# Fitting a nanobody to an Asp23/Gls24 stress protein

The surface this nanobody covers has three parts: an exposed strand edge, a helix beside it, and a loop carrying methionine, phenylalanine and glutamate. It belongs to an Asp23/Gls24 family envelope stress response protein from Actinomycetes.

Target sequence: MSSEIADTIAAAVTGLPGVASLHAGMFGEVGTYLPGRRVVGVRVTESSTDIHVCIFADAAVRDTALRIRQAVSGLVTGPVNVTVEDVVGRGRDA

Starting nanobody: QVQLQESGGGLVQAGGSLRLSCAASGRSISNDYVGWYRQAPGKEREFVATIKWDGSTNYADSVKGRFTISRDNAKNTVYLQMNSLKPEDTAVYYCAAYRMLPLGGIAIRGGSLYWGQGTQVTVSS

Structure prediction before any mutation:
């Protein structure tokens, strides 16, 4: 049961309505490296927590991003920055 | 719309230095997410360095301690200082940028991704 904070954040974000996926950033630079794996789209630093996502096109994009920030703010201290990298269609892929 | 022009590439001996510039025109890129990419023949395109609108930076492990990304907003330009160059650094280097719309703790991609034309860096042994 060891919970890494990055895993907890990823679960909370991907569980919100309207969130299509976490996103690794345009250059693949956003993530948390763990033994043998990487949590995409979650970066926790001393000064902030950064979350990068794709949001569904039929969702209220700004409202969804604000809900992500609110949810993650309950899990960490300090500022939470949410970046919407793309807006994608529903039901396109599994 | 924005145009990006890279400069500063060339031929350099191993151990040498080059400074790449990515000059933007058409609009300010002071609030853009900006990065450098490189691609060597026969290899996949590789992340090199990024600089965010808030000044924070990130580097690929292969270049940490040797390369420095920086931003001069007065000149609307992002730089990549490349020191201790190795033959493995030989590649075409691309600058890329996209606008973000920061809104009180969130940012939404506000525009298209723009790429420069690339500049060749060749490091001889």
């Amino acid at each position: 049961m060891s919970s890494e904070i990055a895993d907890t954040i990823a679960a909370a974000v991907t569980g919100l309505p309207g969130v299509a996926s976490l996103h690794a950033g345009m250059f693949g630079e956003v993530g948390t490296y763990l033994p043998g794996r990487r949590v995409v789209g979650v970066r926790v630093t001393e000064s902030s927590t950064d979350i990068h996502v794709c949001i569904f096109a039929d969702a209220a994009v700004r409202d969804t991003a604000l809900r992500i920030r609110q949810a993650v703010s309950g899990l960490v201290t300090g500022p939470v920055n949410v970046t919407v990298e793309d807006v994608v269609g529903r039901g396109r892929d599994a | 719309q924005v145009q990006l022009q890279e400069s500063g590439g060339g031929l350099v001996q191993a151990g040498g230095s080059l400074r790449l510039s990515c000059a933007a025109s058409g609009r300010s890129i002071s609030n853009d997410y900006v990065g450098w990419y490189r691609q060597a023949p026969g290899k996949e395109r590789e992340f090199v360095a990024t600089i965010k609108w808030d000044g924070s930076t990130n580097y690929a492990d292969s270049v940490k301690g040797r390369f420095t990304i920086s931003r001069d907003n007065a000149k609307n330009t992002v730089y990549l200082q490349m020191n201790s160059l190795k033959p493995e650094d030989t590649a075409v280097y691309y600058c890329a940028a996209y606008r973000m719309l920061p809104l009180g703790g969130i940012a939404i991609r506000g525009g298209s991704l723009y790429w420069g034309q690339g500049t060749q860096v060749t490091v001889s042994s």

Initially, the binder's CDR3 loop pairs with the strand and reaches the helix, while CDR1, CDR2 and framework residues gather around the target loop. All structures and binding effects here are computed, not measured.

Each mutant is built on the running best and compared with it. Numbering is sequential along each chain, and residues are the binder's unless marked as the target's.

## 1. R109->K

R109 in CDR3 hydrogen-bonds to the backbone of target V84 and E85 and rests against the latter. Does R109->K raise binding?

Prediction: It doesn't; it lowers it sharply. No reliable complex emerges. Lysine keeps the charge, so arginine's reach or broader hydrogen-bonding group may be what matters.

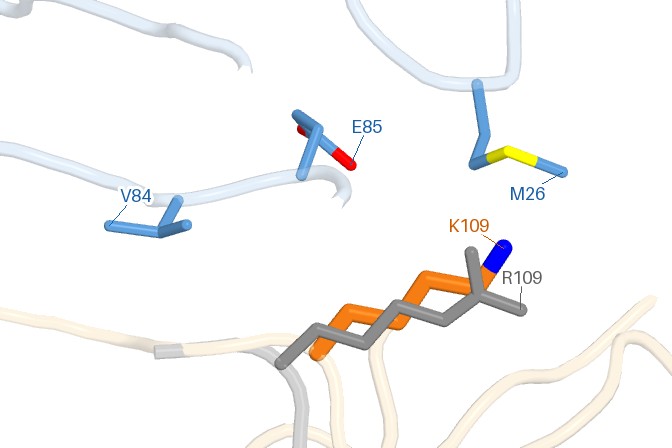
R109->K beside target M26, V84 and E85, with the old side chain gray, the new one orange and target residues blue. Throughout, dashed lines are the polar contacts of just the one model drawn; the text follows the consensus of the predictions, so the two can differ.

## 2. N58->Y

In CDR2, N58 hydrogen-bonds to the backbone of target E29. What's the binding outcome of N58->Y?

Prediction: A reduction. The binder's placement becomes uncertain. Tyrosine is probably too long to reproduce asparagine's close approach to the backbone.

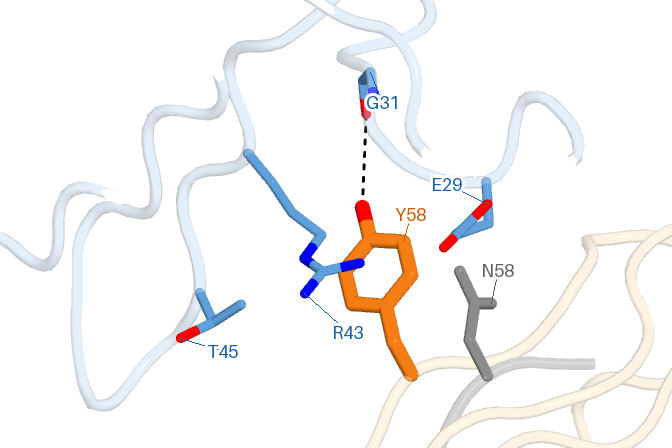
N58->Y near target E29, G31, R43 and T45.

## 3. G104->S + R109->S

The backbone of G104 in CDR3 bonds to target R69, while R109 holds the strand. Would G104->S + R109->S bind any differently from the running best?

Prediction: Yes, much more weakly, with no dependable binding geometry. Losing R109 could be enough, given the lysine result, but the two effects cannot be separated.

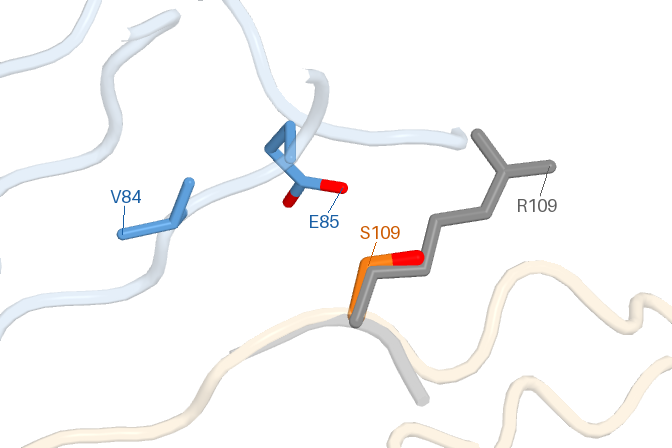
R109->S beside target V84 and E85.

## 4. L113->P

L113, late in CDR3, leans on target M26. With L113->P, is binding tightened or loosened?

Prediction: Greatly loosened, by the look of it. The complex is too uncertain to read. Proline may both shorten the hydrophobic reach and distort the loop.

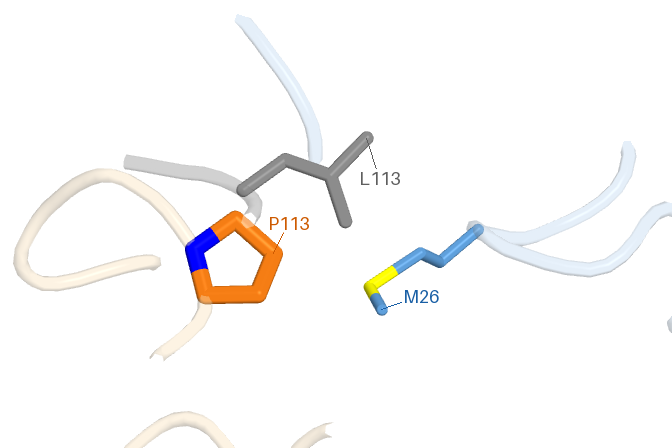
L113->P next to target M26.

## 5. G105->A

G105 in CDR3 only grazes target R69, V80, N81 and V82. Does G105->A tend to improve or spoil binding?

Prediction: It tends to improve it, and this mutant becomes the running best. A105 sits against target R69 and forms a backbone hydrogen bond with target V82. Elsewhere, T57's backbone bonds to target R43, L103 meets target R62 and I108 meets target V61, though G104 loses its bond to target R69. Alanine is less flexible than glycine and may steady the loop for strand pairing.

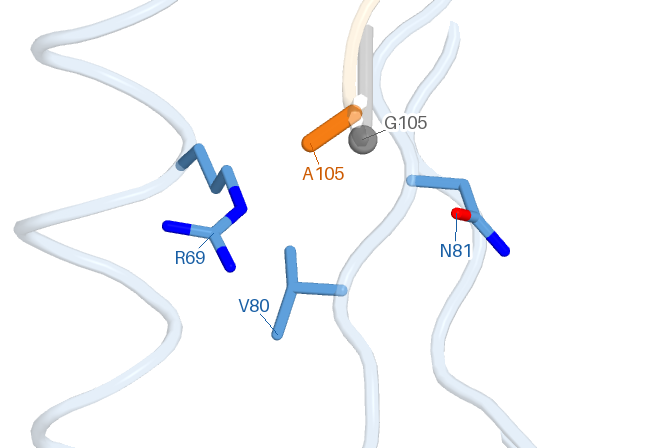
G105->A among target R69, V80 and N81.

## 6. D54->S + Y98->M

D54 in CDR2 has no lasting target contact. Y98 in CDR3 touches target M26, F27 and E85, hydrogen-bonding to the last. Does D54->S + Y98->M raise binding?

Prediction: It does, and both mutations carry forward. M98 keeps only target M26. Y33 gains packing against target M26 but loses it against target E29, K52 bonds to target H52, and I108 reaches target R62. Y37 loses a bond to target F27's backbone. Flexible methionine may let its neighbors settle, though either mutation could be responsible.

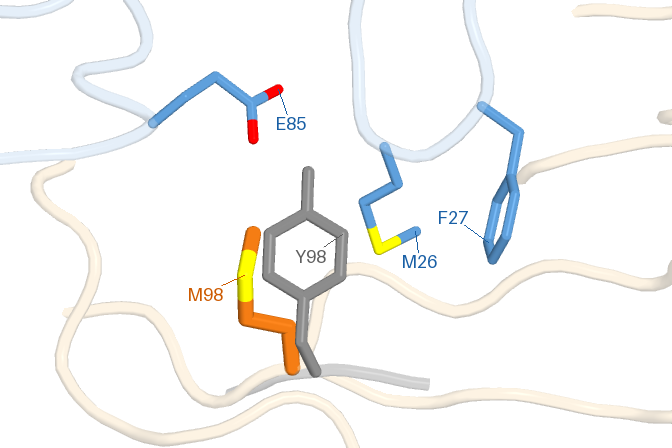
Y98->M beside target M26, F27 and E85.

## 7. Y33->T

Y33 in CDR1 now touches target M26 and H52 and hydrogen-bonds to target E29. What does Y33->T do to binding?

Prediction: A large reduction. T33 makes no persistent contact with the target. It seems too short to span the gap, and nothing replaces the missing ring.

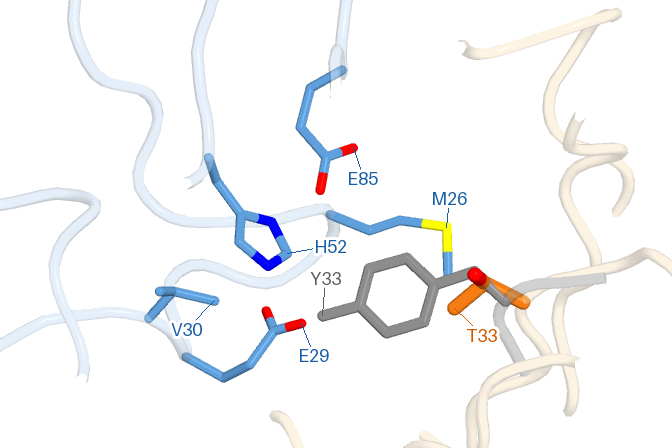
Y33->T with target M26, E29, V30, H52 and E85.

## 8. A105->V + L113->I

A105 touches target R69 and pairs with target V82, while L113 contacts target M26. Would A105->V + L113->I change how the nanobody binds?

Prediction: Yes, it binds more weakly. Both side chains keep their partners, and K52 gains a salt bridge to target D50. However, target V82 loses its backbone bond to position 105 and its packing with I106, and I108 leaves target R62. Branched valine may nudge the strands apart, although it is not tested alone.

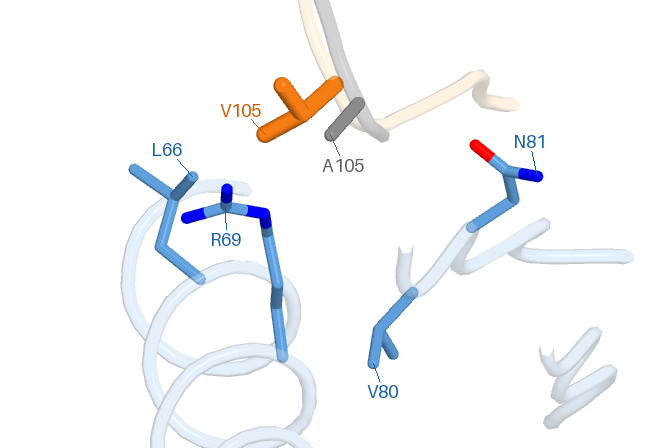
A105->V near target L66, R69, V80 and N81.

## 9. S56->Y + I106->L

S56 in CDR2 just brushes target D50. I106 in CDR3 nestles between helix and strand, against target R62, A65, L66 and V82. Does S56->Y + I106->L tighten or loosen binding?

Prediction: It appears to loosen it severely, leaving no clear bound arrangement. Tyrosine's bulk, leucine's different branching or both could be at fault.

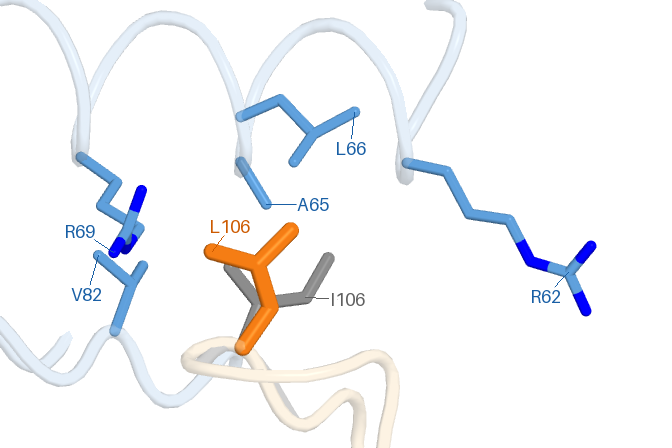
I106->L among target R62, A65, L66, R69 and V82.

## 10. Y33->H + I106->L

Y33 links target M26, E29 and H52, while I106 fills the groove between helix and strand. Is Y33->H + I106->L likely to improve or spoil binding?

Prediction: It is likely to spoil it badly. No trustworthy complex forms. A second loss involving leucine casts suspicion on it, but histidine may also fall short of tyrosine's partners.

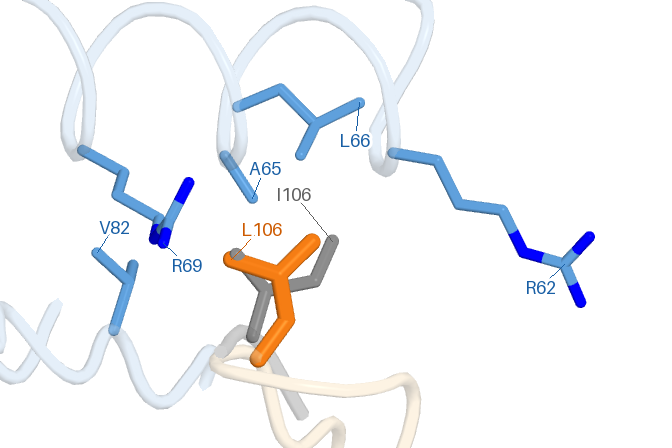
I106->L with target R62, A65, L66, R69 and V82.

## 11. Y33->R + I108->L

Y33 touches the target loop, and I108 in CDR3 lies against target V61, R62 and V84. Does Y33->R + I108->L strengthen binding?

Prediction: It doesn't; it weakens it greatly. R33 forms a salt bridge with target E85 in place of tyrosine's contacts, L108 keeps only target V84, and K52 loses its bond to target H52. The new charge pair apparently cannot repay those losses.

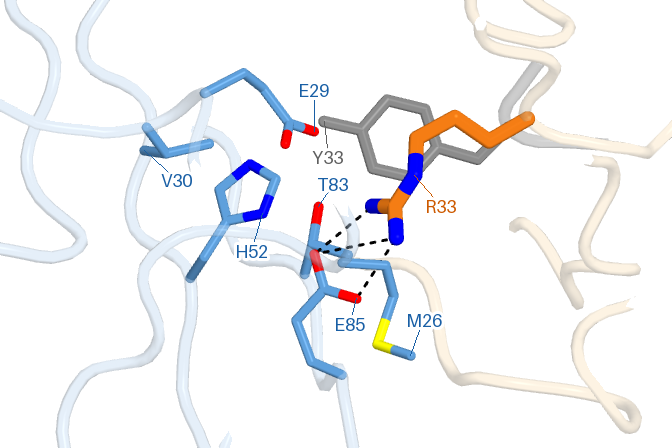
Y33->R near target M26, E29, H52 and E85.

## 12. A105->I + L113->W

A105 sits by target R69 and V82, and L113 by target M26. What's the outcome of A105->I + L113->W?

Prediction: A steep drop in binding, with no settled position on the target. Both replacements are larger, so crowding at either site is plausible.

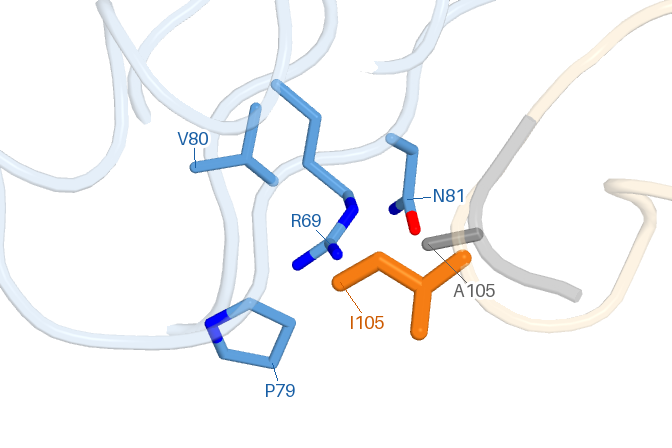
A105->I beside target R69, P79, V80 and N81.

## 13. I106->M + I108->K

Together, these isoleucines cover the target helix and target V82 and V84. Would I106->M + I108->K bind differently from the running best?

Prediction: Yes, far more weakly. The new contacts cannot be assigned reliably. Lysine would bring a charge onto a largely hydrophobic patch beside target R62, and methionine may fit the groove poorly.

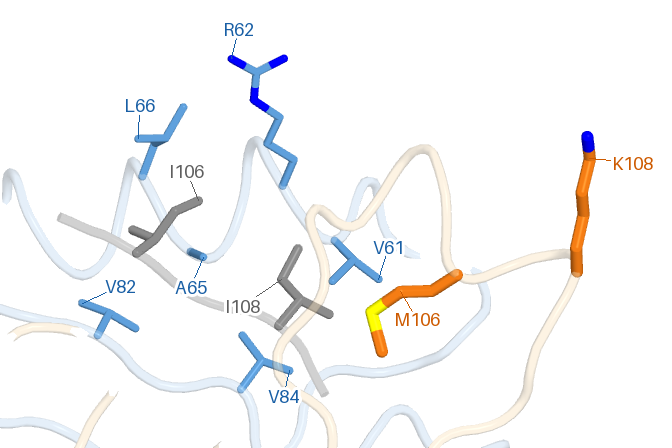
I106->M + I108->K overlaid on the earlier design's pose, with target V61, R62, A65, L66, V82 and V84.

## 14. A107->L

A107 in CDR3 pairs backbone to backbone with target V82 and V84. With A107->L, is binding tighter or looser?

Prediction: Much looser, it seems, and no convincing complex appears. A bulky side chain may keep the two backbones from coming close enough to pair.

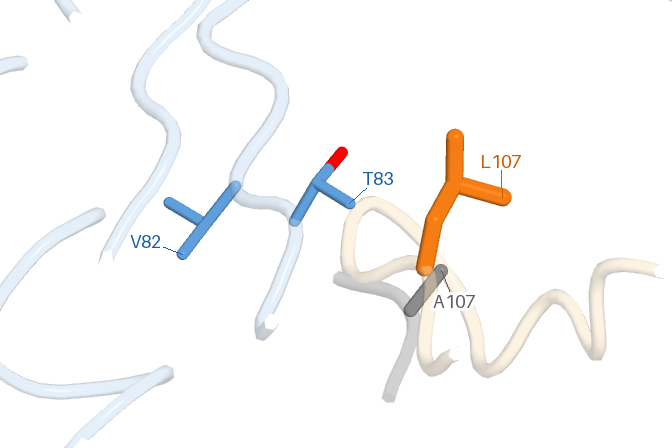
A107->L next to target V82 and T83.

## 15. Y33->P

Y33 offers its ring to target M26 and H52 and a hydrogen bond to target E29. Does Y33->P tend to help or harm binding?

Prediction: It tends to harm it severely, leaving the binding mode unresolved. Proline probably cannot replace those contacts and may also bend CDR1.

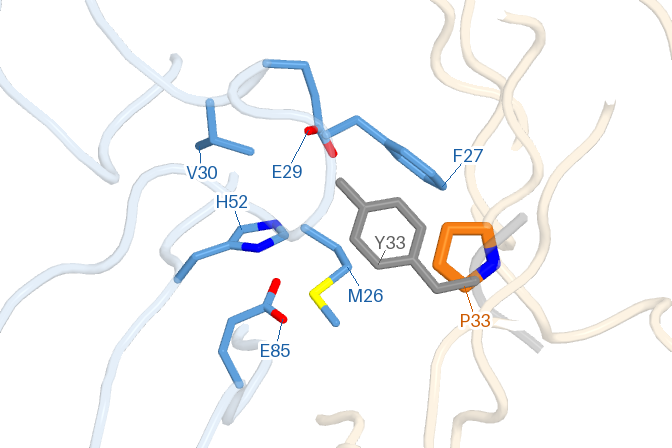
Y33->P near target M26, F27, E29 and H52.

## 16. I106->M

I106 contacts target R62, A65, L66 and V82. Does I106->M alone raise binding?

Prediction: It doesn't; binding falls a long way. M106 retains target A65 and L66 but loses target R62 and V82. Being hydrophobic seems insufficient here: isoleucine's compact, branched shape probably lets it touch helix and strand together.

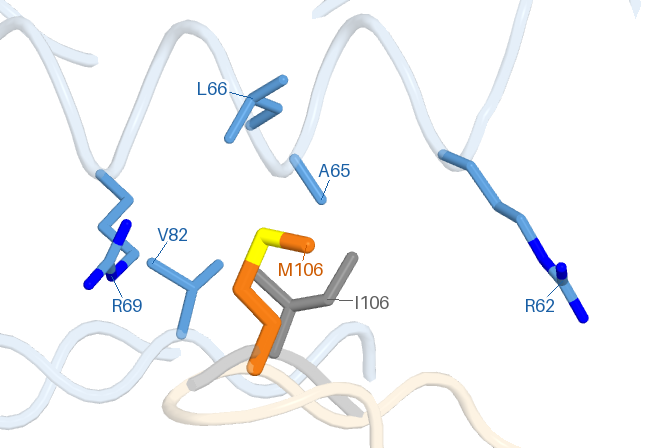
I106->M among target R62, A65, L66, R69 and V82.

## 17. A107->S

A107 holds target V82 and V84 through its backbone. How does binding fare with A107->S?

Prediction: It declines. S107 keeps the same backbone bonds, so the contacts don't explain the loss. One possibility is the cost of partly burying a hydroxyl group.

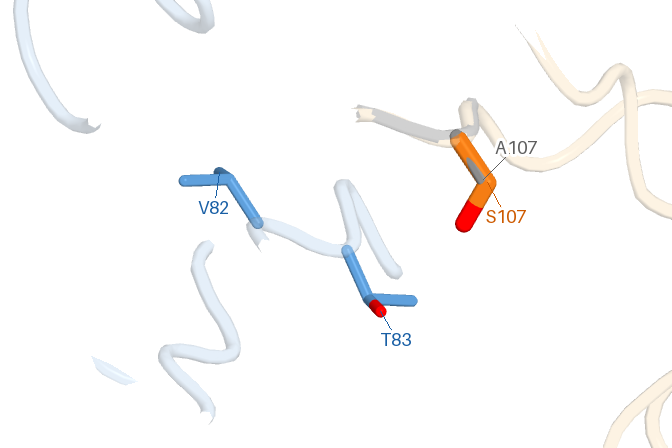
A107->S beside target V82 and T83.

## 18. Y33->N + G35->Y

Y33 engages target M26, E29 and H52, while its CDR1 neighbor G35 hardly reaches target M26. Would Y33->N + G35->Y bind any differently?

Prediction: Yes, far more strongly, making this the running best. Y35 lies against target M26 and F27, while N33 only skims target T83 and E85. K52 trades its hydrogen bond to target H52 for packing and gains a salt bridge with target E29. W53 settles against target N81.

In effect, the aromatic ring moves along CDR1. It may cover the hydrophobic loop better from there while leaving target E29 free for K52. That would explain why losing Y33 is tolerated here, although neither mutation is tested alone.

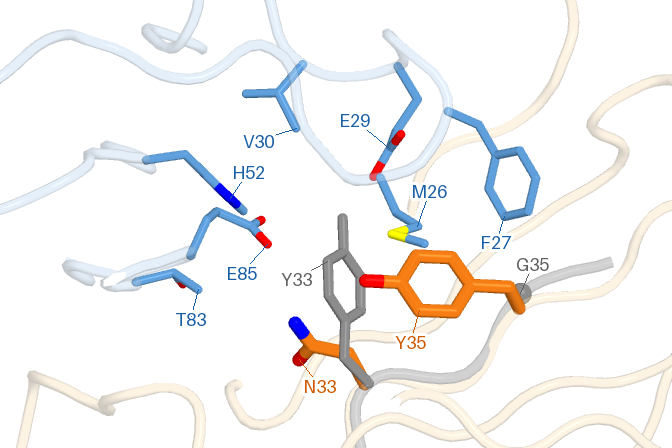
Y33->N + G35->Y with target M26, F27, E29, H52, T83 and E85.

## 19. I106->A

In the running best, I106 rests on target A65, L66 and V82. Does I106->A tighten or loosen binding?

Prediction: It looks greatly loosened, with no well-defined complex. Alanine probably leaves the groove underfilled.

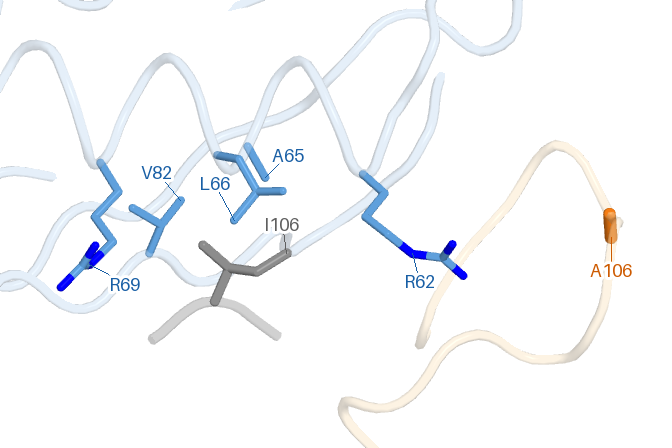
I106->A overlaid on the earlier design's pose, with target R62, A65, L66, R69 and V82.

## What this target wants

The overall best is mutant 18, carrying Y33->N + G35->Y + D54->S + Y98->M + G105->A. It is predicted to bind far better than the start, with a confidently modelled interface.

Final nanobody: QVQLQESGGGLVQAGGSLRLSCAASGRSISNDNVYWYRQAPGKEREFVATIKWSGSTNYADSVKGRFTISRDNAKNTVYLQMNSLKPEDTAVYYCAAMRMLPLGAIAIRGGSLYWGQGTQVTVSS

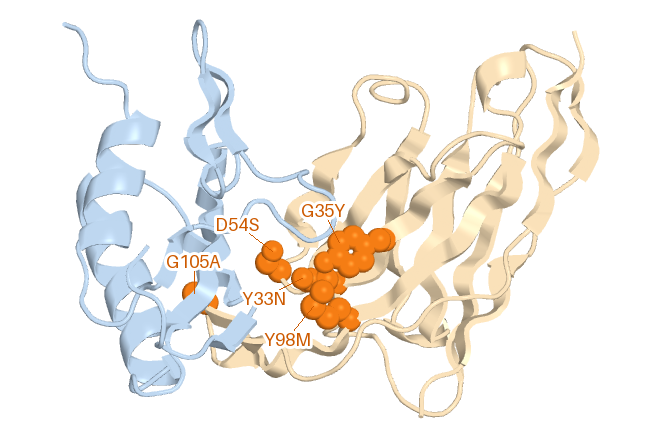
The final complex, with the target pale blue, the binder pale orange and side chains that differ from the start as orange spheres.

Along the strand edge, the predictions favor backbone pairing with target V82 and V84, using small alanines at 105 and 107 and arginine at 109. Between strand and helix, they favor isoleucine at 106. Isoleucine also seems to suit 108, though it is only changed alongside other mutations.

Around target M26 and F27, they favor aromatic and hydrophobic cover from Y35, F47, M98 and W115, with Y35 accompanied by the smaller N33. Target E29 takes polar partners: K52 for its charge and N58 for its backbone.

They disfavor bulk or a hydroxyl at 107, reshaping or shrinking I106, replacing R109, tyrosine at 58, proline at 113, and removing Y33 without supplying a ring nearby. Larger branched residues at 105 and a charge at 108 also look risky, on the evidence of paired mutations.